User: The target is the energy transducer TonB from Nitrospira sp.

Target sequence: MSPSSTSPNTPVASSGSQQSANIDYRWLTTLMAKWIEGLDKRYPPALRAEGIEGKVTLIALLHEDGSLSNVRIAKGSGNATLDQVALEDVRNGPPVKLDHPLERPQISVKLSISYDLRAAR

Starting minibinder sequence: SDYPNRIPLIEETEGNYVFTLYYDKKTKKPYLYIGAPIEDGSGNLILSFEIEIELPYSIEDLDYDFEFDDDGNLISVTPKQQ

Backbone model:
Amino acid sequence: MSPSSTSPNTPVASSGSQQSANIDYRWLTTLMAKWIEGLDKRYPPALRAEGIEGKVTLIALLHEDGSLSNVRIAKGSGNATLDQVALEDVRNGPPVKLDHPLERPQISVKLSISYDLRAAR
Amino acid sequence: SDYPNRIPLIEETEGNYVFTLYYDKKTKKPYLYIGAPIEDGSGNLILSFEIEIELPYSIEDLDYDFEFDDDGNLISVTPKQQ
Repeated sequence: MSPSSTSPNTPVASSGSQQSANIDYRWLTTLMAKWIEGLDKRYPPALRAEGIEGKVTLIALLHEDGSLSNVRIAKGSGNATLDQVALEDVRNGPPVKLDHPLERPQISVKLSISYDLRAAR
Repeated sequence: SDYPNRIPLIEETEGNYVFTLYYDKKTKKPYLYIGAPIEDGSGNLILSFEIEIELPYSIEDLDYDFEFDDDGNLISVTPKQQ
């Protein structure tokens, strides 16, 4: 008798990783998550003191060597200083340390950073 | 959300991250997404960061069969047989 999962919309093998026949980029999203967590993200003290919060969404091209190019604002926070700081921090970040081939010369990625007074920096 | 045409297909938690595969009904493409949830001062979950990749293939190329109702809502997700 086979045990069933808790929901019919839940994949049965979610605890074990499987690669699809097509290229699976889940490894890349995990690497990018760790990259952005380790990024030196500046929250300007003057803006923090004024209670200014926001989310900046960037778009960039990721290359096989792990570099990001064409980094630009896809959606601003409503505050130009936050937007510029996010842009500079990502542009000045180290290359992403890829541990698998991209299988493409470049991939477009979106990245957003939230500036929240109650959250960690 | 900013993506009213996106349907979550698969959601997993791995460590502190939420991983989601989305289907966008407008672009007809799957998107791979990861974020780290945190609580704001009101107890709501927000994401401290988000990463998103547009996948270069259709949902029919994924290792799952998806079933939608006539309104486009997701009914079921079933792994394809190997």

Expert: All structures and outcomes here are computed, with effects on binding inferred from models of the complex rather than measured.

User: What does E14V do? In the binder's first strand, E14 forms a salt bridge with target R26.

Expert: Predicted affinity increases, and E14V becomes the running best. V14 has no lasting contact with the target, but the binder settles into a different position, bringing its L21, L32 and I34 against target Y25, L28 and M32, respectively, while some contacts with target A33 and E37 go. The benefit may come from this new fit against a hydrophobic helix face.

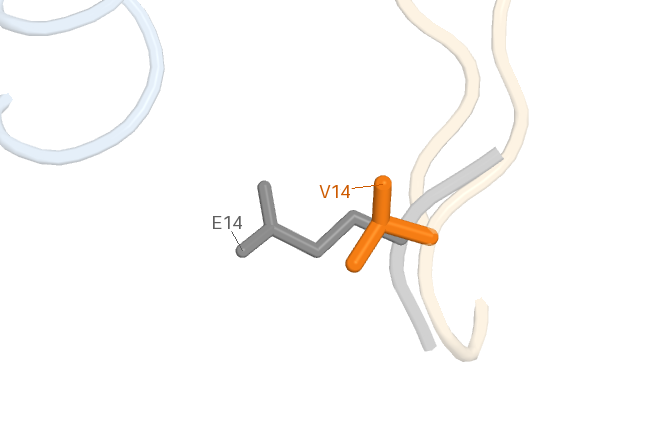
E14V, with the old binder overlaid on the new pose and no target residue near enough to draw; close-ups show old side chains in gray, new ones in orange and target residues in blue. Only one of the repeated predictions is pictured each time, with dashes for its possible hydrogen bonds; the text counts only contacts that most of the models share.

User: What about F49Y, in the fourth strand? Binder F49 rests against target I36, L39, K41 and I113.

Expert: The variant outperforms in silico, so the running best is now E14V/F49Y. Y49 keeps L39, K41 and I113 but leaves I36, and binder E12 moves against target R26. Tyrosine retains the ring and adds a hydroxyl, which may suit a site bordered by lysine, although no new hydrogen bond appears.

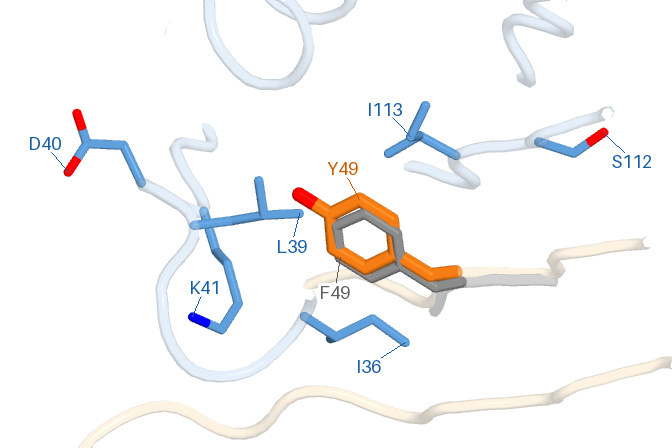
F49Y with target I36, L39, D40, K41, S112 and I113.

User: The binder's last residue, Q82, only grazes target N22. How does Q82Y fare?

Expert: Predicted binding is essentially unchanged, and the mutation is not kept. Y82 finds no stable partner, so the chain end probably contributes little.

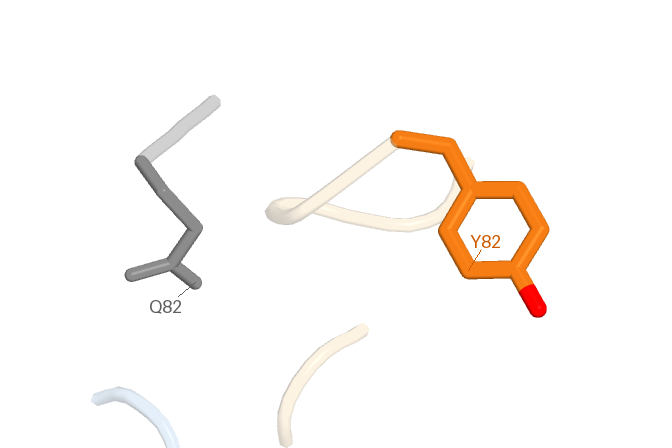
Q82Y, with the old binder superimposed on the new pose and no target residue within drawing range.

User: And Y57K? This binder loop tyrosine lies against target I23 and hydrogen-bonds to target W27.

Expert: Predicted affinity decreases, so E14V/F49Y stays. K57 merely brushes target D24 and E103. The binder moves, and its D61 loses both a contact with target A21 and a backbone hydrogen bond to I23. A flexible, charged chain seems a poor substitute for a ring that offers a broad surface and a hydrogen bond together.

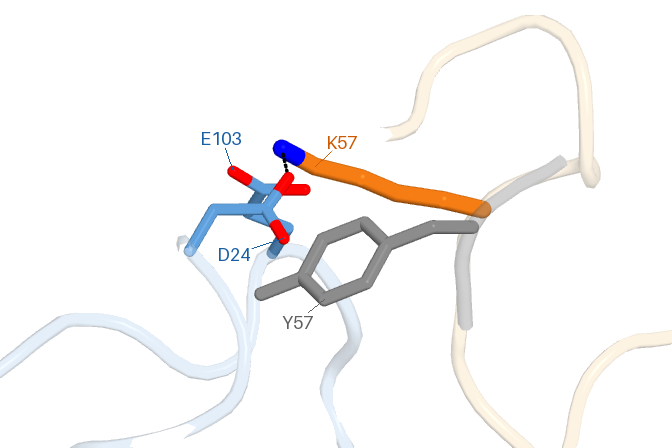
Y57K near target D24 and E103, with the old binder overlaid on the new pose.

User: Binder K80, near the chain end, hydrogen-bonds to the backbone of target A21. What happens with K80Q?

Expert: It is predicted to be tolerated, with no real gain, and is not carried forward. Q80 just skims target N22. Binder L32 and I34 pick up target M32 and I36 as a few other contacts fade, so the lysine's hydrogen bond looks dispensable.

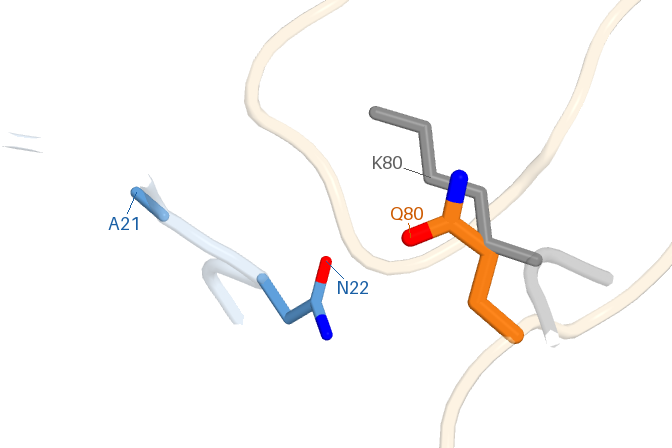
K80Q beside target A21 and N22.

User: What about L62R? Binder L62 is a loop residue resting on target I23.

Expert: This variant underperforms in silico and is set aside. R62 makes only glancing contact with target I23 and D24, while neighbouring binder D61 again loses its hold on A21 and the I23 backbone. The leucine probably provides a hydrophobic anchor for the loop that arginine cannot match.

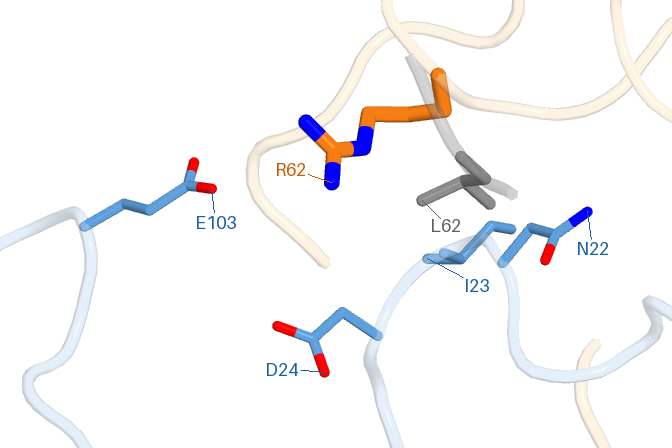
L62R with target N22, I23, D24 and E103, the old binder superimposed on the new pose.

User: In the fourth strand, binder I53 sits against target L28, M32, I107 and V109. What does I53A do?

Expert: Predicted binding stays about level, and I53 is retained. Alanine hardly reaches target L28, I107, S108 and V109. However, binder L32 and I34 gain contacts with target M32 and I36, and binder E54 pairs with the backbone of target S108. These additions may offset the lost bulk.

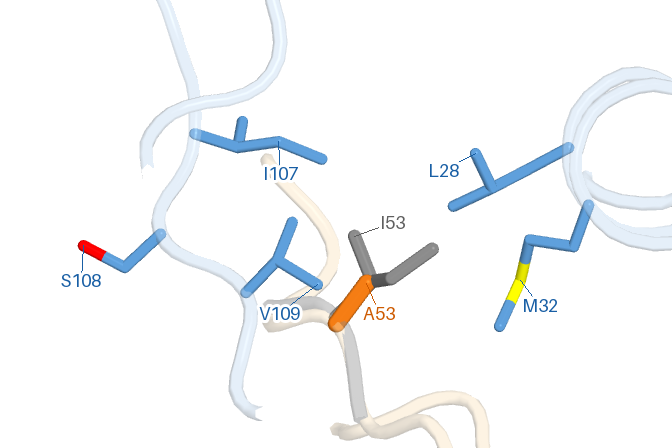
I53A among target L28, M32, I107, S108 and V109.

User: Next door, binder E54 forms a salt bridge with target R104. How does E54R fare?

Expert: It is predicted to be severely damaging and is dropped. R54 has only a faint contact with target S108. The binder is displaced, with its Y17, L21 and L32 losing target I36, Y25 and L28 as other contacts form. The likely cause is the charge reversal, which removes an attraction to R104 and could introduce repulsion.

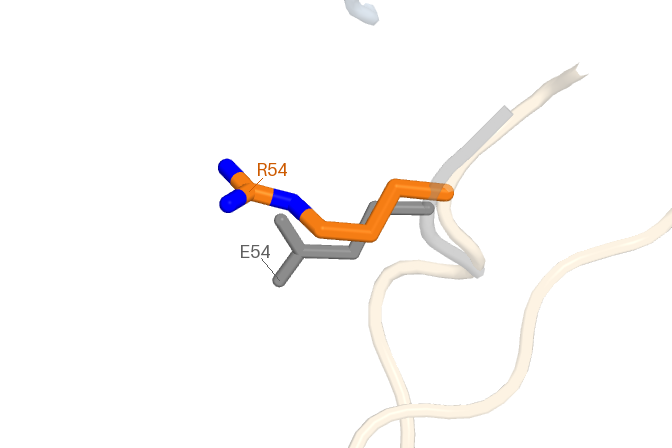
E54R, with the old binder laid over the new pose and no target residue close enough to show.

User: And E60Y? Binder E60, in a loop, has only slight contact with target A21.

Expert: Predicted affinity is much the same, leaving the running best as it is. Y60 does not engage the target consistently, and binder Y17 loses target I36. An aromatic ring apparently adds little without a surface to lie on.

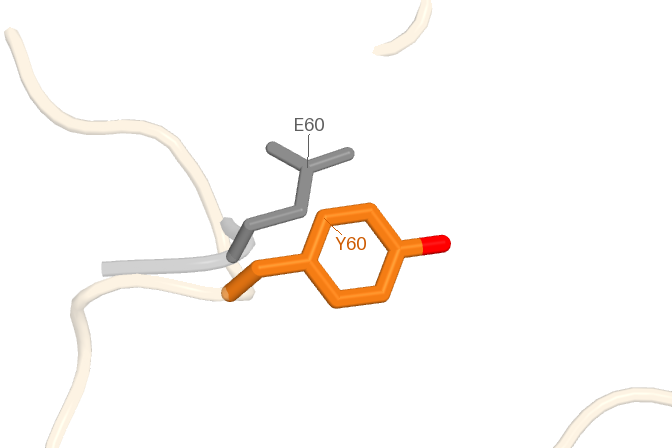
E60Y, with no target residue near enough to draw.

User: What does Y57E do to the binder tyrosine that contacts target I23 and hydrogen-bonds to W27?

Expert: Predicted binding is sharply reduced, so Y57 stays. E57 still reaches target I23, but the bond to W27 is gone. Binder D61 and D63 lose side contacts with target A21 and I23, despite some gains elsewhere. Since both lysine and glutamate do worse here, the site probably favors tyrosine's shape and hydrogen bonding over either charge.

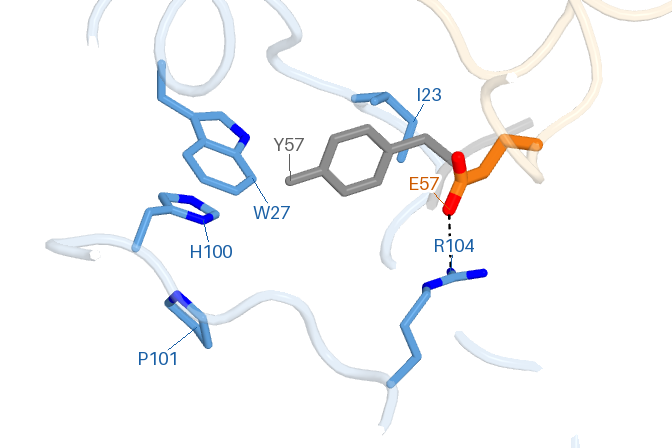
Y57E with target I23, W27, H100, P101 and R104.

User: Binder P56, in the same loop, nestles against target L102 and R104. What about P56D?

Expert: Predicted affinity falls, and the proline is kept. D56 gains a salt bridge and a backbone hydrogen bond with target R104, but gives up L102, while binder D61 and K80 lose target A21. Proline's nonpolar ring and its restraint on the loop may be worth more than the new polar bonds.

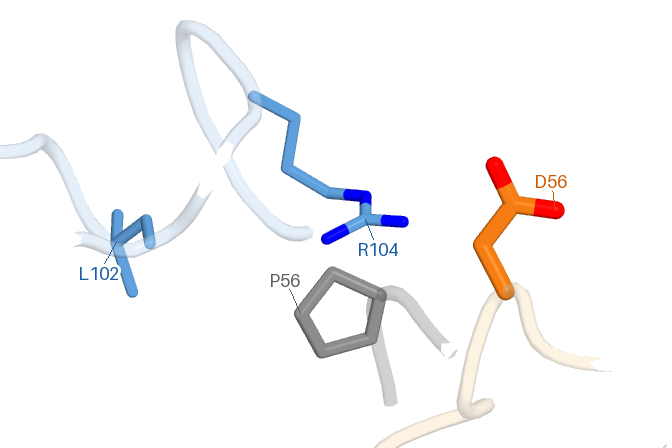
P56D beside target L102 and R104.

User: How about I46Y? Binder I46, in the fourth strand, loosely borders target K41, Y43, R48, S114, Y115 and D116.

Expert: The mutation is predicted to be neutral and is not adopted. Y46 lies against target Y43 and L117 and makes a backbone hydrogen bond with D116. The contacts do not explain why this closer fit brings no benefit.

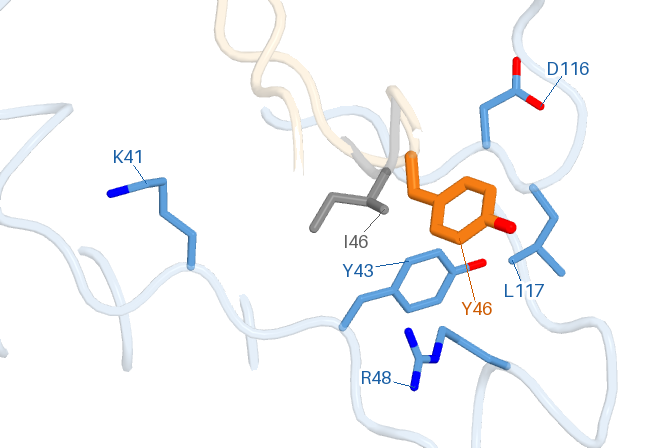
I46Y with target K41, Y43, R48, D116 and L117.

User: Binder loop residue L45 leans on target A119. What happens with L45Q?

Expert: Predicted binding is effectively unchanged, so E14V/F49Y remains the running best. Q45 lightly brushes target D116, R118 and A119. The leucine's contact near the target's chain end is probably peripheral.

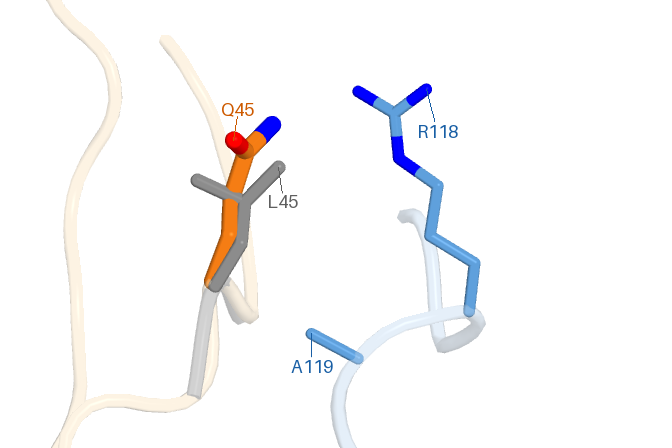
L45Q near target R118 and A119.

User: In the third strand, binder I34 contacts target M32. What does I34V do?

Expert: It is predicted to be advantageous, making E14V/F49Y/I34V the running best. V34 meets both M32 and I36 of the target. Binder F19 and L32 also reach M32, and binder Y57 gains target Y25, although P56 loses target R104. Valine keeps the branched, hydrophobic character that suits a strand, and being one carbon smaller may let the sheet sit more snugly on the helix.

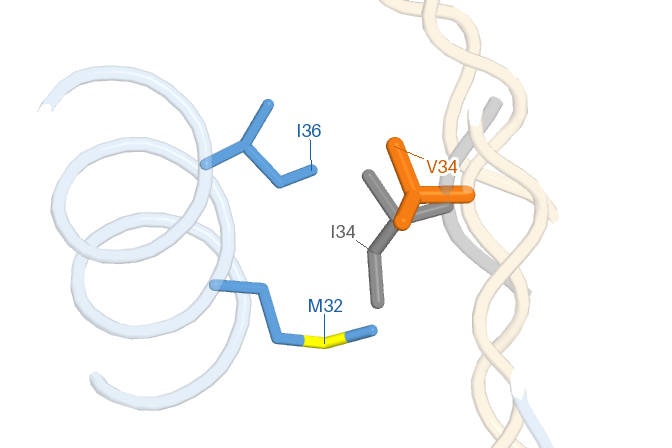
I34V against target M32 and I36.

User: What about D63W? Binder loop residue D63 lies along target N22, I23 and D24, with a backbone hydrogen bond to I23 and its charge close to that of D24.

Expert: The variant underperforms badly in silico and is discarded. W63 holds only D24, and the backbone bond disappears. The binder changes position, and its Y17, F19 and L21 lose target I36, M32 and Y25. Tryptophan removes the like-charge pairing, but its bulk probably prevents the close approach this segment needs.

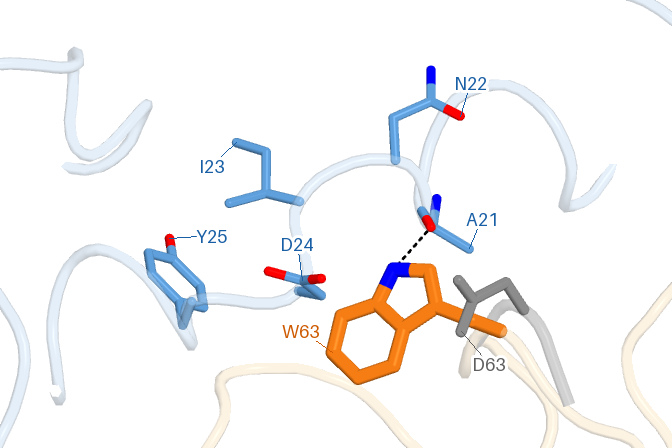
D63W with target A21, N22, I23, D24 and Y25, the old binder overlaid on the new pose.

User: In the fourth strand, binder E50 forms a salt bridge with target K55 and pairs with the backbone of target S112. How does E50D fare?

Expert: Predicted affinity decreases steeply, so E50 is retained. D50 keeps both interactions, and binder P56 regains target R104, so the contacts do not account for the drop. Aspartate is shorter and generally less suited to strands, which might strain the pairing.

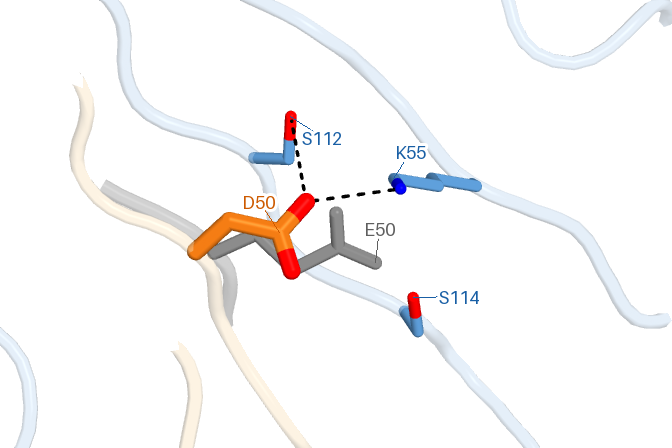
E50D with target K55, S112 and S114.

User: Which design is best overall, and what does this target want from a binder?

Expert: The best is E14V/F49Y/I34V, with a confidently modelled interface and predicted binding far better than at the start.

Final sequence: SDYPNRIPLIEETVGNYVFTLYYDKKTKKPYLYVGAPIEDGSGNLILSYEIEIELPYSIEDLDYDFEFDDDGNLISVTPKQQ

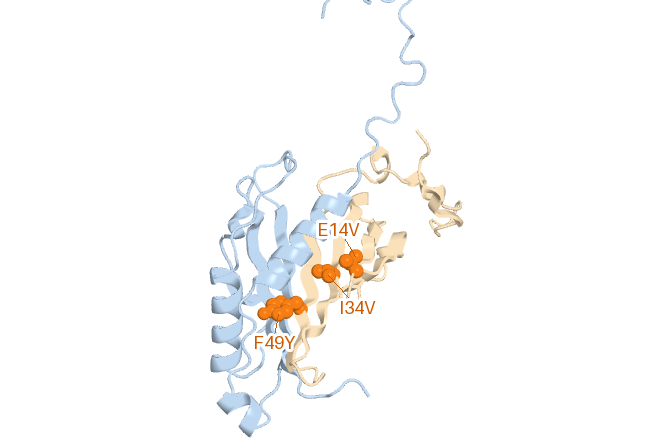
The whole final complex, with the target in pale blue, the binder in pale orange and side chains that differ from the start as orange spheres.

The predictions favor a binder strand that extends the target's sheet, with binder positions 46, 48, 50 and 52 pairing with the backbones of target D116, S114, S112 and K110. Glutamates at binder 50 and 54 suit target K55 and R104.

They also favor hydrophobic cover for the target helix at Y25, L28, M32 and I36, supplied by binder F19, L21, L32, V34 and I51. Valine is preferred to isoleucine at binder 34, tyrosine to phenylalanine at 49, and valine to glutamate at 14, apparently through an indirect effect. In the following loop, binder P56 suits target L102, Y57 and L62 hold target I23 and its surroundings, and the compact D63 allows backbone pairing with I23.

The changes to avoid, according to the predictions, are charged replacements at binder 56, 57 and 62, a positive charge at 54, a shorter acid at 50 and tryptophan's bulk at 63. The substitutions tried at binder 45, 46, 53, 60, 80 and 82 make little predicted difference.